# Side-chain preferences of a nanobody against a nucleotidyltransferase domain protein

The nanobody covers a mixed surface of helices, strands and loops on its target, a nucleotidyltransferase domain protein from Pseudomonadota. The site brings leucine, tryptophan and glutamine side chains together with a stretch of chain near the C-terminus.

Target sequence: MPAVVLTPPVRADTTLDAPTARAVHAFLARVAPRHPLQAAWVYGSRARGDHRPDSDVDVALLLPRQPRRAPVALDLADAAFDVLLEHGVRISPLPVWQDEWLQPQRHPNPALLKRIADEGRAVWPLEP

Starting nanobody sequence: QVQLVESGGGVVQPGRSLRLSCAASGFTDRTLYMGWYRQAPGKQRELVASIFIRNGGTNYADSVKGRFTISRDNSKNTMYLQMNSLKPEDTAVYYCAKQVVTLAGSRDYWGQGTQVTVSS

A model of the two together, with the target as the first chain:
């Protein structure tokens, strides 16, 4: 059997640890009644598995376009703060509009959207 | 195997209508969106219309708003594009596309395309 010298050390691990999964679930449960979530992903170091124990949990949320991003971002931050208080886990939410997802050049960071699409662990809808 | 098969293309006069169909197989409830893209000769492929499966949200290119309508058959894996008031600028190969979300990311699937020609 050939040696596994080319196995990526962290890219294949998309499993969230239980405290992180619980916090993400709580966050989404607070957000979903107020926002019509199309999808959500954990991305960044937590999705790759190369995170530090104290790093934020990056969560992208796919939503229909709103006239202003700031009110949506603030509402998501409020929910993330509640989860921090309740679960001790810092969530860093990122709202993404559906049209930006379809046409990433409309977003300030198109490369990030591509990484989320390529590497993100889907966390919405919640698993049965 | 995931397959997307377009039909309904053709040659029409300006002002007329066409209805494109996209039959999808091998897809399940992990679909994020389905959509139509088009590519005219010498141009980049561009989004025409999309429909997000979970919330039914639609998106249209500005050039087709009010003229084109995307829809789905709830009982089948079939998507439609109703194209009204066609213009010569709508001439292109039209592609059906689908994005599926997996635990290891997302995957795009494309049909082979159907030609639409609007003769001036």
């Amino acid at each position: 059997m050939p040696a596994v010298v080319l196995t990526p050390p962290v890219r294949a691990d998309t499993t969230l640890d239980a405290p992180t999964a619980r916090a993400v679930h709580a966050f989404l449960a607070r957000v979903a009644p107020r926002h019509p979530l199309q999808a959500a992903w954990v991305y960044g170091s937590r999705a790759r598995g190369d995170h530090r124990p104290d790093s934020d949990v990056d969560v992208a949320l796919l939503l229909p376009r709103q006239p202003r991003r700031a009110p949506v971002a603030l509402d998501l931050a409020d929910a993330a703060f509640d989860v921090l208080l309740e679960h001790g886990v810092r969530i860093s939410p990122l709202p993404v509009w559906q049209d930006e997802w379809l046409q990433p050049q409309r977003h300030p960071n198109p490369a990030l959207l591509k990484r989320i699409a390529d590497e993100g662990r889907a966390v919405w809808p919640l698993e049965p | 195997q995931v397959q997307l098969v377009e039909s309904g293309g053709g040659v029409v006069q300006p002002g007329r209508s066409l209805r494109l169909s996209c039959a999808a197989s091998g897809f399940t409830d992990r679909t994020l969106y389905m959509g139509w893209y088009r590519q005219a000769p010498g141009k980049q492929r561009e989004l025409v219309a999309s429909i997000f499966i979970r919330n039914g949200g639609t998106n249209y290119a500005d050039s087709v708003k009010g003229r084109f309508t995307i829809s789905r058959d709830n009982s089948k894996n079939t998507m439609y594009l109703q194209m009204n008031s066609l213009k010569p600028e709508d001439t292109a190969v039209y592609y059906c596309a689908k994005q599926v979300v997996t635990l290891a990311g997302s995957r795009d699937y494309w049909g082979q395309g159907t030609q639409v020609t609007v003769s001036s």

Residues are numbered sequentially along each chain, not by an antibody scheme. All structures and binding effects described here are computed, and none has been measured. Each trial makes one swap in the running best, which is initially the starting design.

1. With binder Val101 swapped to Phe in CDR3, the design is predicted to bind far worse. The valine only grazes target Trp41 and Ala122, and the variant cannot be placed reliably on the target. The space beside those residues is probably too small for an aromatic ring.

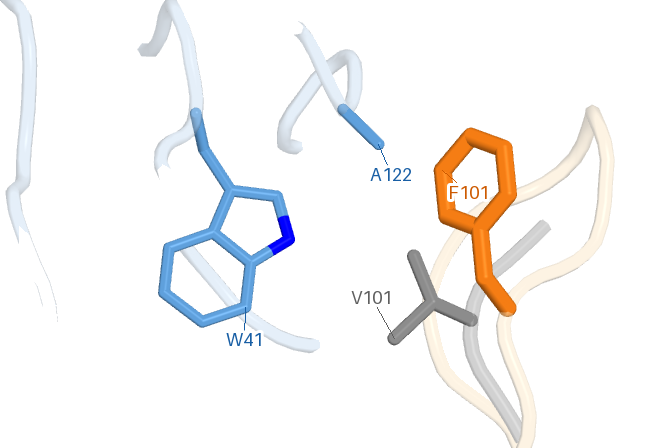
Binder Val101 to Phe, overlaid on the earlier pose near target Trp41 and Ala122, with the old side chain gray, the new one orange and target residues blue. The close-ups each come from a single predicted structure, whose polar contacts are dashed; only those that persist from model to model count as bonds in the text.

2. Swapping binder Arg107 to Tyr in CDR3 decreases predicted affinity. The arginine has no persistent contact with the target, and the variant's binding position is uncertain, so the contacts do not explain the loss.

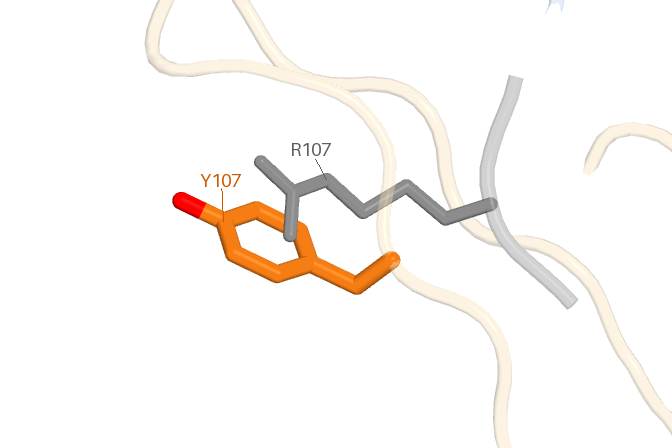
Binder Arg107 to Tyr, with no target residue near enough to draw.

3. Predicted affinity decreases when binder Gln99 is swapped to Asn in CDR3. The glutamine hydrogen-bonds to target Trp101, whereas the variant yields no dependable model of the complex. Asparagine keeps the amide but is one methylene shorter, which may leave the tryptophan out of reach.

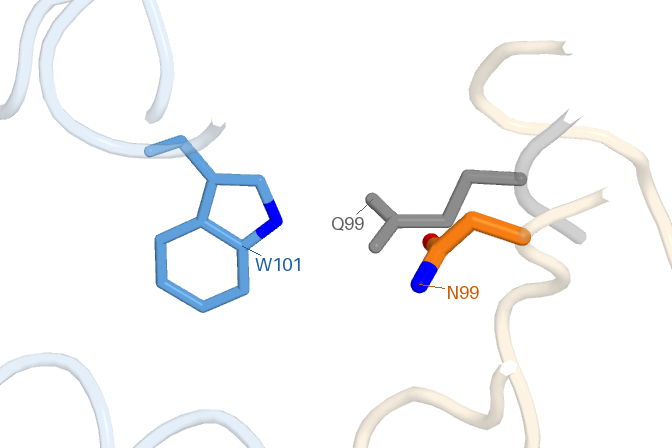
Binder Gln99 to Asn, beside target Trp101.

4. The swap of binder Ser106 to Arg in CDR3 sharply decreases predicted affinity. The serine rests against target Ala117, and their backbones share a hydrogen bond. With arginine no clear binding mode emerges, perhaps because so long a side chain prevents this close approach.

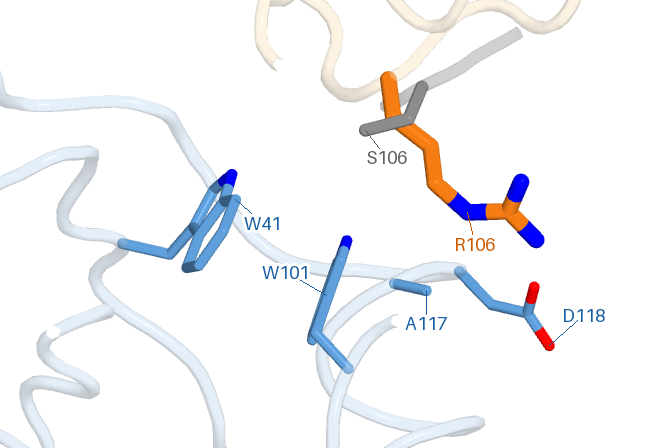
Binder Ser106 to Arg, with target Trp41, Trp101, Ala117 and Asp118.

5. In CDR2, binder Phe52 to Leu gives a design predicted to bind far worse. The ring lies against target Gln38, Gln98 and Leu102, and without it the nanobody's placement is unresolved. Leucine is also hydrophobic, so the ring's breadth and flatness probably matter. The starting design remains the running best.

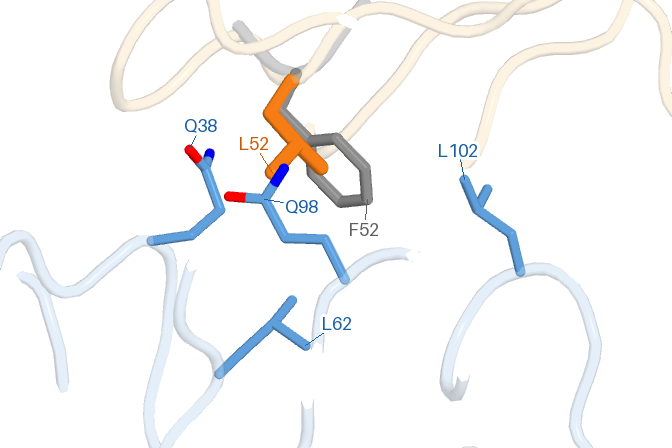
Binder Phe52 to Leu, overlaid on the earlier pose, with target Gln38, Leu62, Gln98 and Leu102.

6. With binder Asn55 swapped to Asp in CDR2, the design is predicted to bind better and becomes the running best. Aspartate keeps the hydrogen bonds to target Gln38 and Gln98 and also settles against Gln38. The two side chains are nearly identical in shape, but a carboxylate may accept hydrogen bonds from the glutamine amides more strongly.

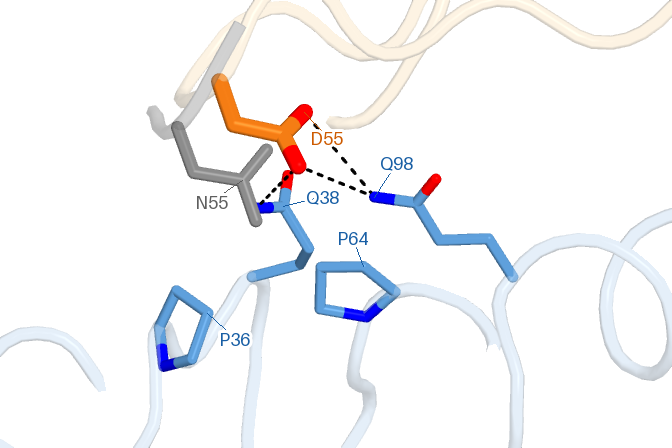
Binder Asn55 to Asp, among target Pro36, Gln38, Pro64 and Gln98.

7. Swapping binder Ala104 to Arg in CDR3 increases predicted affinity, and the swap is carried forward. Alanine only brushes target Ala12, Asp118 and Gly120, whereas arginine hydrogen-bonds to the backbone of target Ala47 and Glu119 and lies against target Arg121. Binder Leu103 also gains a main-chain hydrogen bond with target Ala122. By reaching backbone carbonyls, the long side chain plausibly helps to seat the loop.

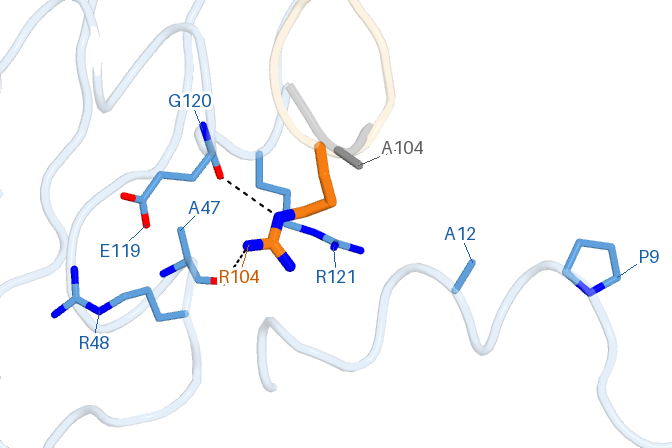
Binder Ala104 to Arg, with target residues including Ala12, Ala47, Glu119 and Arg121.

8. Predicted affinity decreases steeply when binder Phe52 is swapped to Pro in CDR2. In the running best the ring contacts target Gln98 and Leu102, but the variant has no well-defined position. Proline, like leucine, lacks the aromatic face, and it may also distort the backbone.

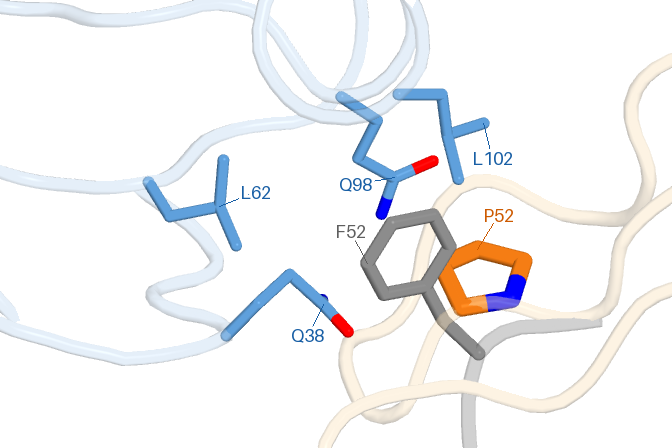
Binder Phe52 to Pro, overlaid on the earlier pose, with target Gln38, Leu62, Gln98 and Leu102.

9. Binder Ser50 to Leu, also in CDR2, is predicted to bind far worse. The serine touches target Leu102, as do binder Tyr33, Leu47, Phe52 and Asn59. The variant gives no trustworthy complex, which suggests that added bulk overfills this crowded space despite being hydrophobic.

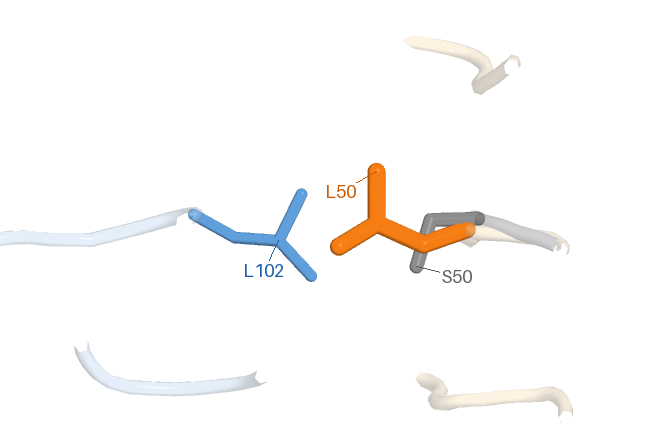
Binder Ser50 to Leu, overlaid on the earlier pose beside target Leu102.

10. Predicted affinity increases with binder Ser106 to Thr in CDR3, and this variant becomes the running best. Both residues pair backbone to backbone with target Ala117 and also hydrogen-bond to its main chain, so the contacts do not explain the gain. Unlike arginine, threonine stays compact and keeps the hydroxyl, and its branching may steady the loop.

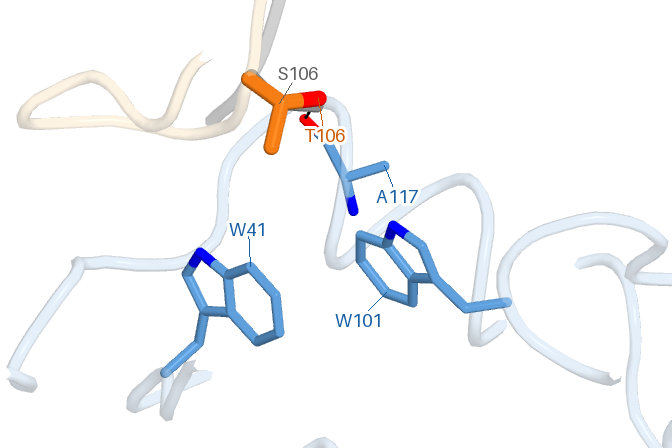
Binder Ser106 to Thr, with target Trp41, Trp101 and Ala117.

11. The CDR3 swap of binder Leu103 to Gly greatly decreases predicted affinity. The leucine's backbone hydrogen-bonds to that of target Ala122, while the variant's contacts cannot be assigned reliably. Glycine could form the same bond in principle, so added flexibility is a possible cause.

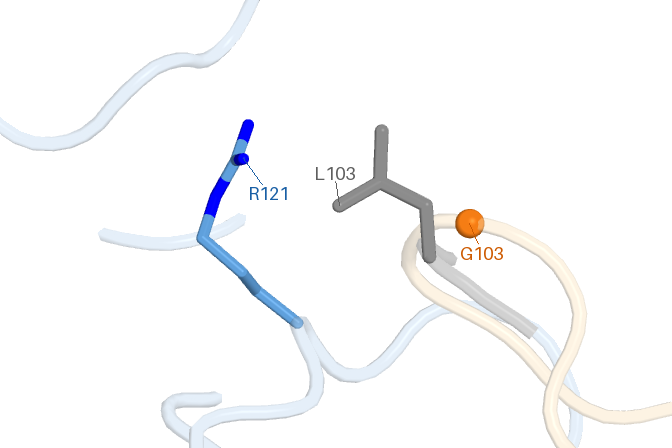
Binder Leu103 to Gly, overlaid on the earlier pose near target Arg121.

12. Swapping binder Tyr33 to Phe in CDR1 leaves predicted affinity about the same, and the running best keeps tyrosine. Either ring rests on target Leu102, suggesting that the hydroxyl contributes little. Binder Arg30 loses its hydrogen bonds to the backbone of target Gln38 and Trp124, without evident net cost.

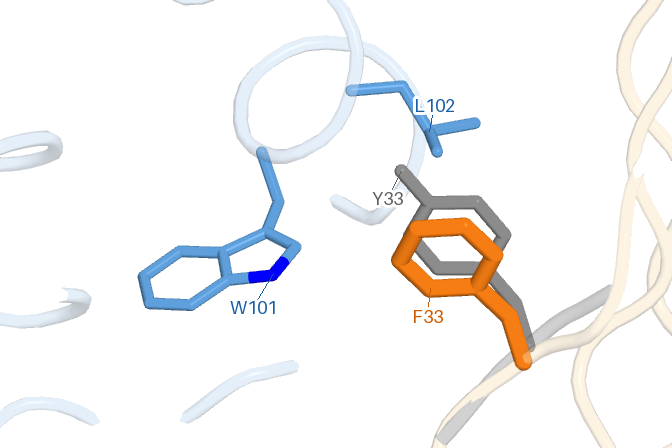
Binder Tyr33 to Phe, beside target Trp101 and Leu102.

13. With binder Thr102 swapped to Arg in CDR3, the design is predicted to bind about as well, and the swap is not kept. Both residues make only glancing contact with target Ala122, so the longer side chain probably points toward solvent. Elsewhere, binder Arg54 gains contact with target Pro125.

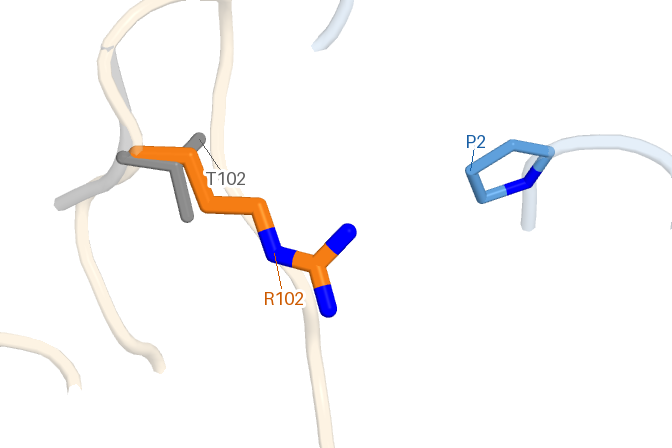
Binder Thr102 to Arg, with target Pro2.

14. At the same position, binder Thr102 to Asp sharply decreases predicted affinity. The variant has no settled binding mode, which threonine's slight contact with target Ala122 does not explain. Since arginine is tolerated, negative charge or altered loop conformation is a likelier cause than size.

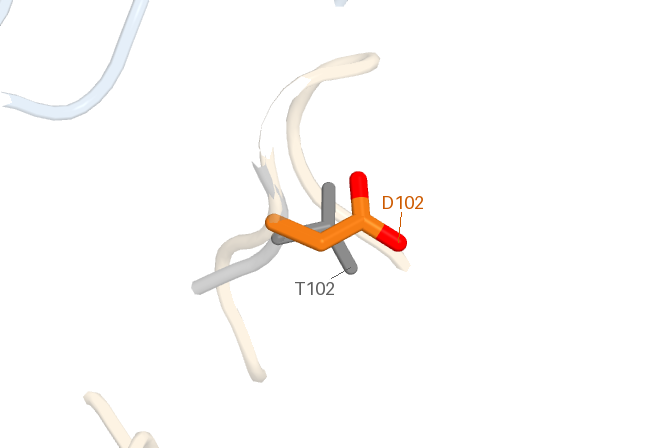
Binder Thr102 to Asp, overlaid on the earlier pose, with no target residue near enough to draw.

15. Binder Gly105 to Tyr in CDR3 is predicted to bind far worse. Glycine pairs its backbone with that of target Gly120, whereas tyrosine merely skims target Ala117, Asp118 and Gly120. The nanobody shifts: binder Arg30 loses its hydrogen bond to the target Gln38 backbone and its contact with target Pro125, and binder Leu32 leaves target Trp101. The bulky ring probably forces the two backbones apart.

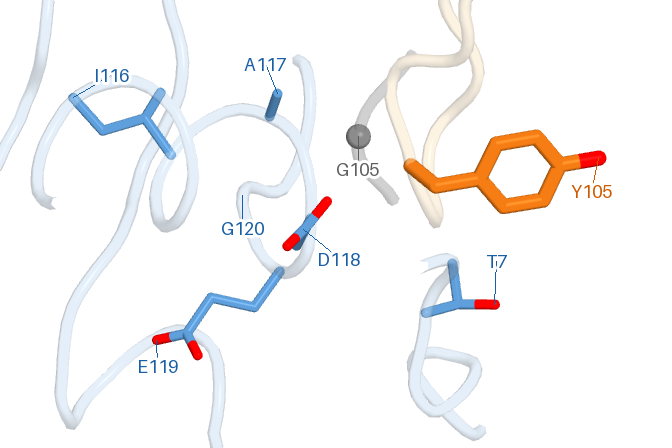
Binder Gly105 to Tyr, with target residues including Ala117, Asp118 and Gly120.

The best design overall is that of trial 10, which combines binder Asn55 to Asp, Ala104 to Arg and Ser106 to Thr. It is predicted to bind far better than the start, and its interface is modelled with confidence.

Final nanobody sequence: QVQLVESGGGVVQPGRSLRLSCAASGFTDRTLYMGWYRQAPGKQRELVASIFIRDGGTNYADSVKGRFTISRDNSKNTMYLQMNSLKPEDTAVYYCAKQVVTLRGTRDYWGQGTQVTVSS

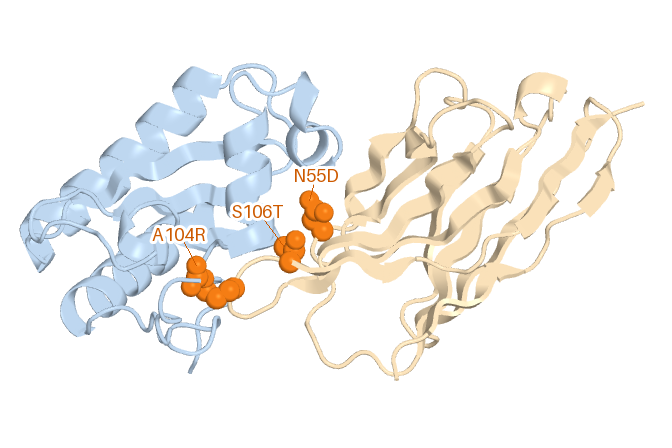
The whole final complex, with the target pale blue, the binder pale orange and side chains that differ from the start as orange spheres.

Around target Leu102, the predictions favor a closely fitted cradle, with phenylalanine at binder position 52, a small residue at 50, and either tyrosine or phenylalanine at 33. Binder Leu32, which no trial varies, covers target Gln38, Trp41, Leu62 and Trp101. Among the polar contacts, they favor binder Asp55 facing target Gln38 and Gln98, and the full length of binder Gln99 facing target Trp101.

Along target Ala117 to Ala122, the modelled interface relies largely on hydrogen bonds to the backbone. Here the predictions favor binder Leu103, a far-reaching Arg104, Gly105 and a compact Thr106. In the final model, Arg104 bonds to target Thr14 and the Glu119 backbone despite the like charge of nearby target Arg121. Within CDR3, the predictions argue against bulky residues at 101, 105 and 106, aspartate at 102, glycine at 103 and tyrosine at 107.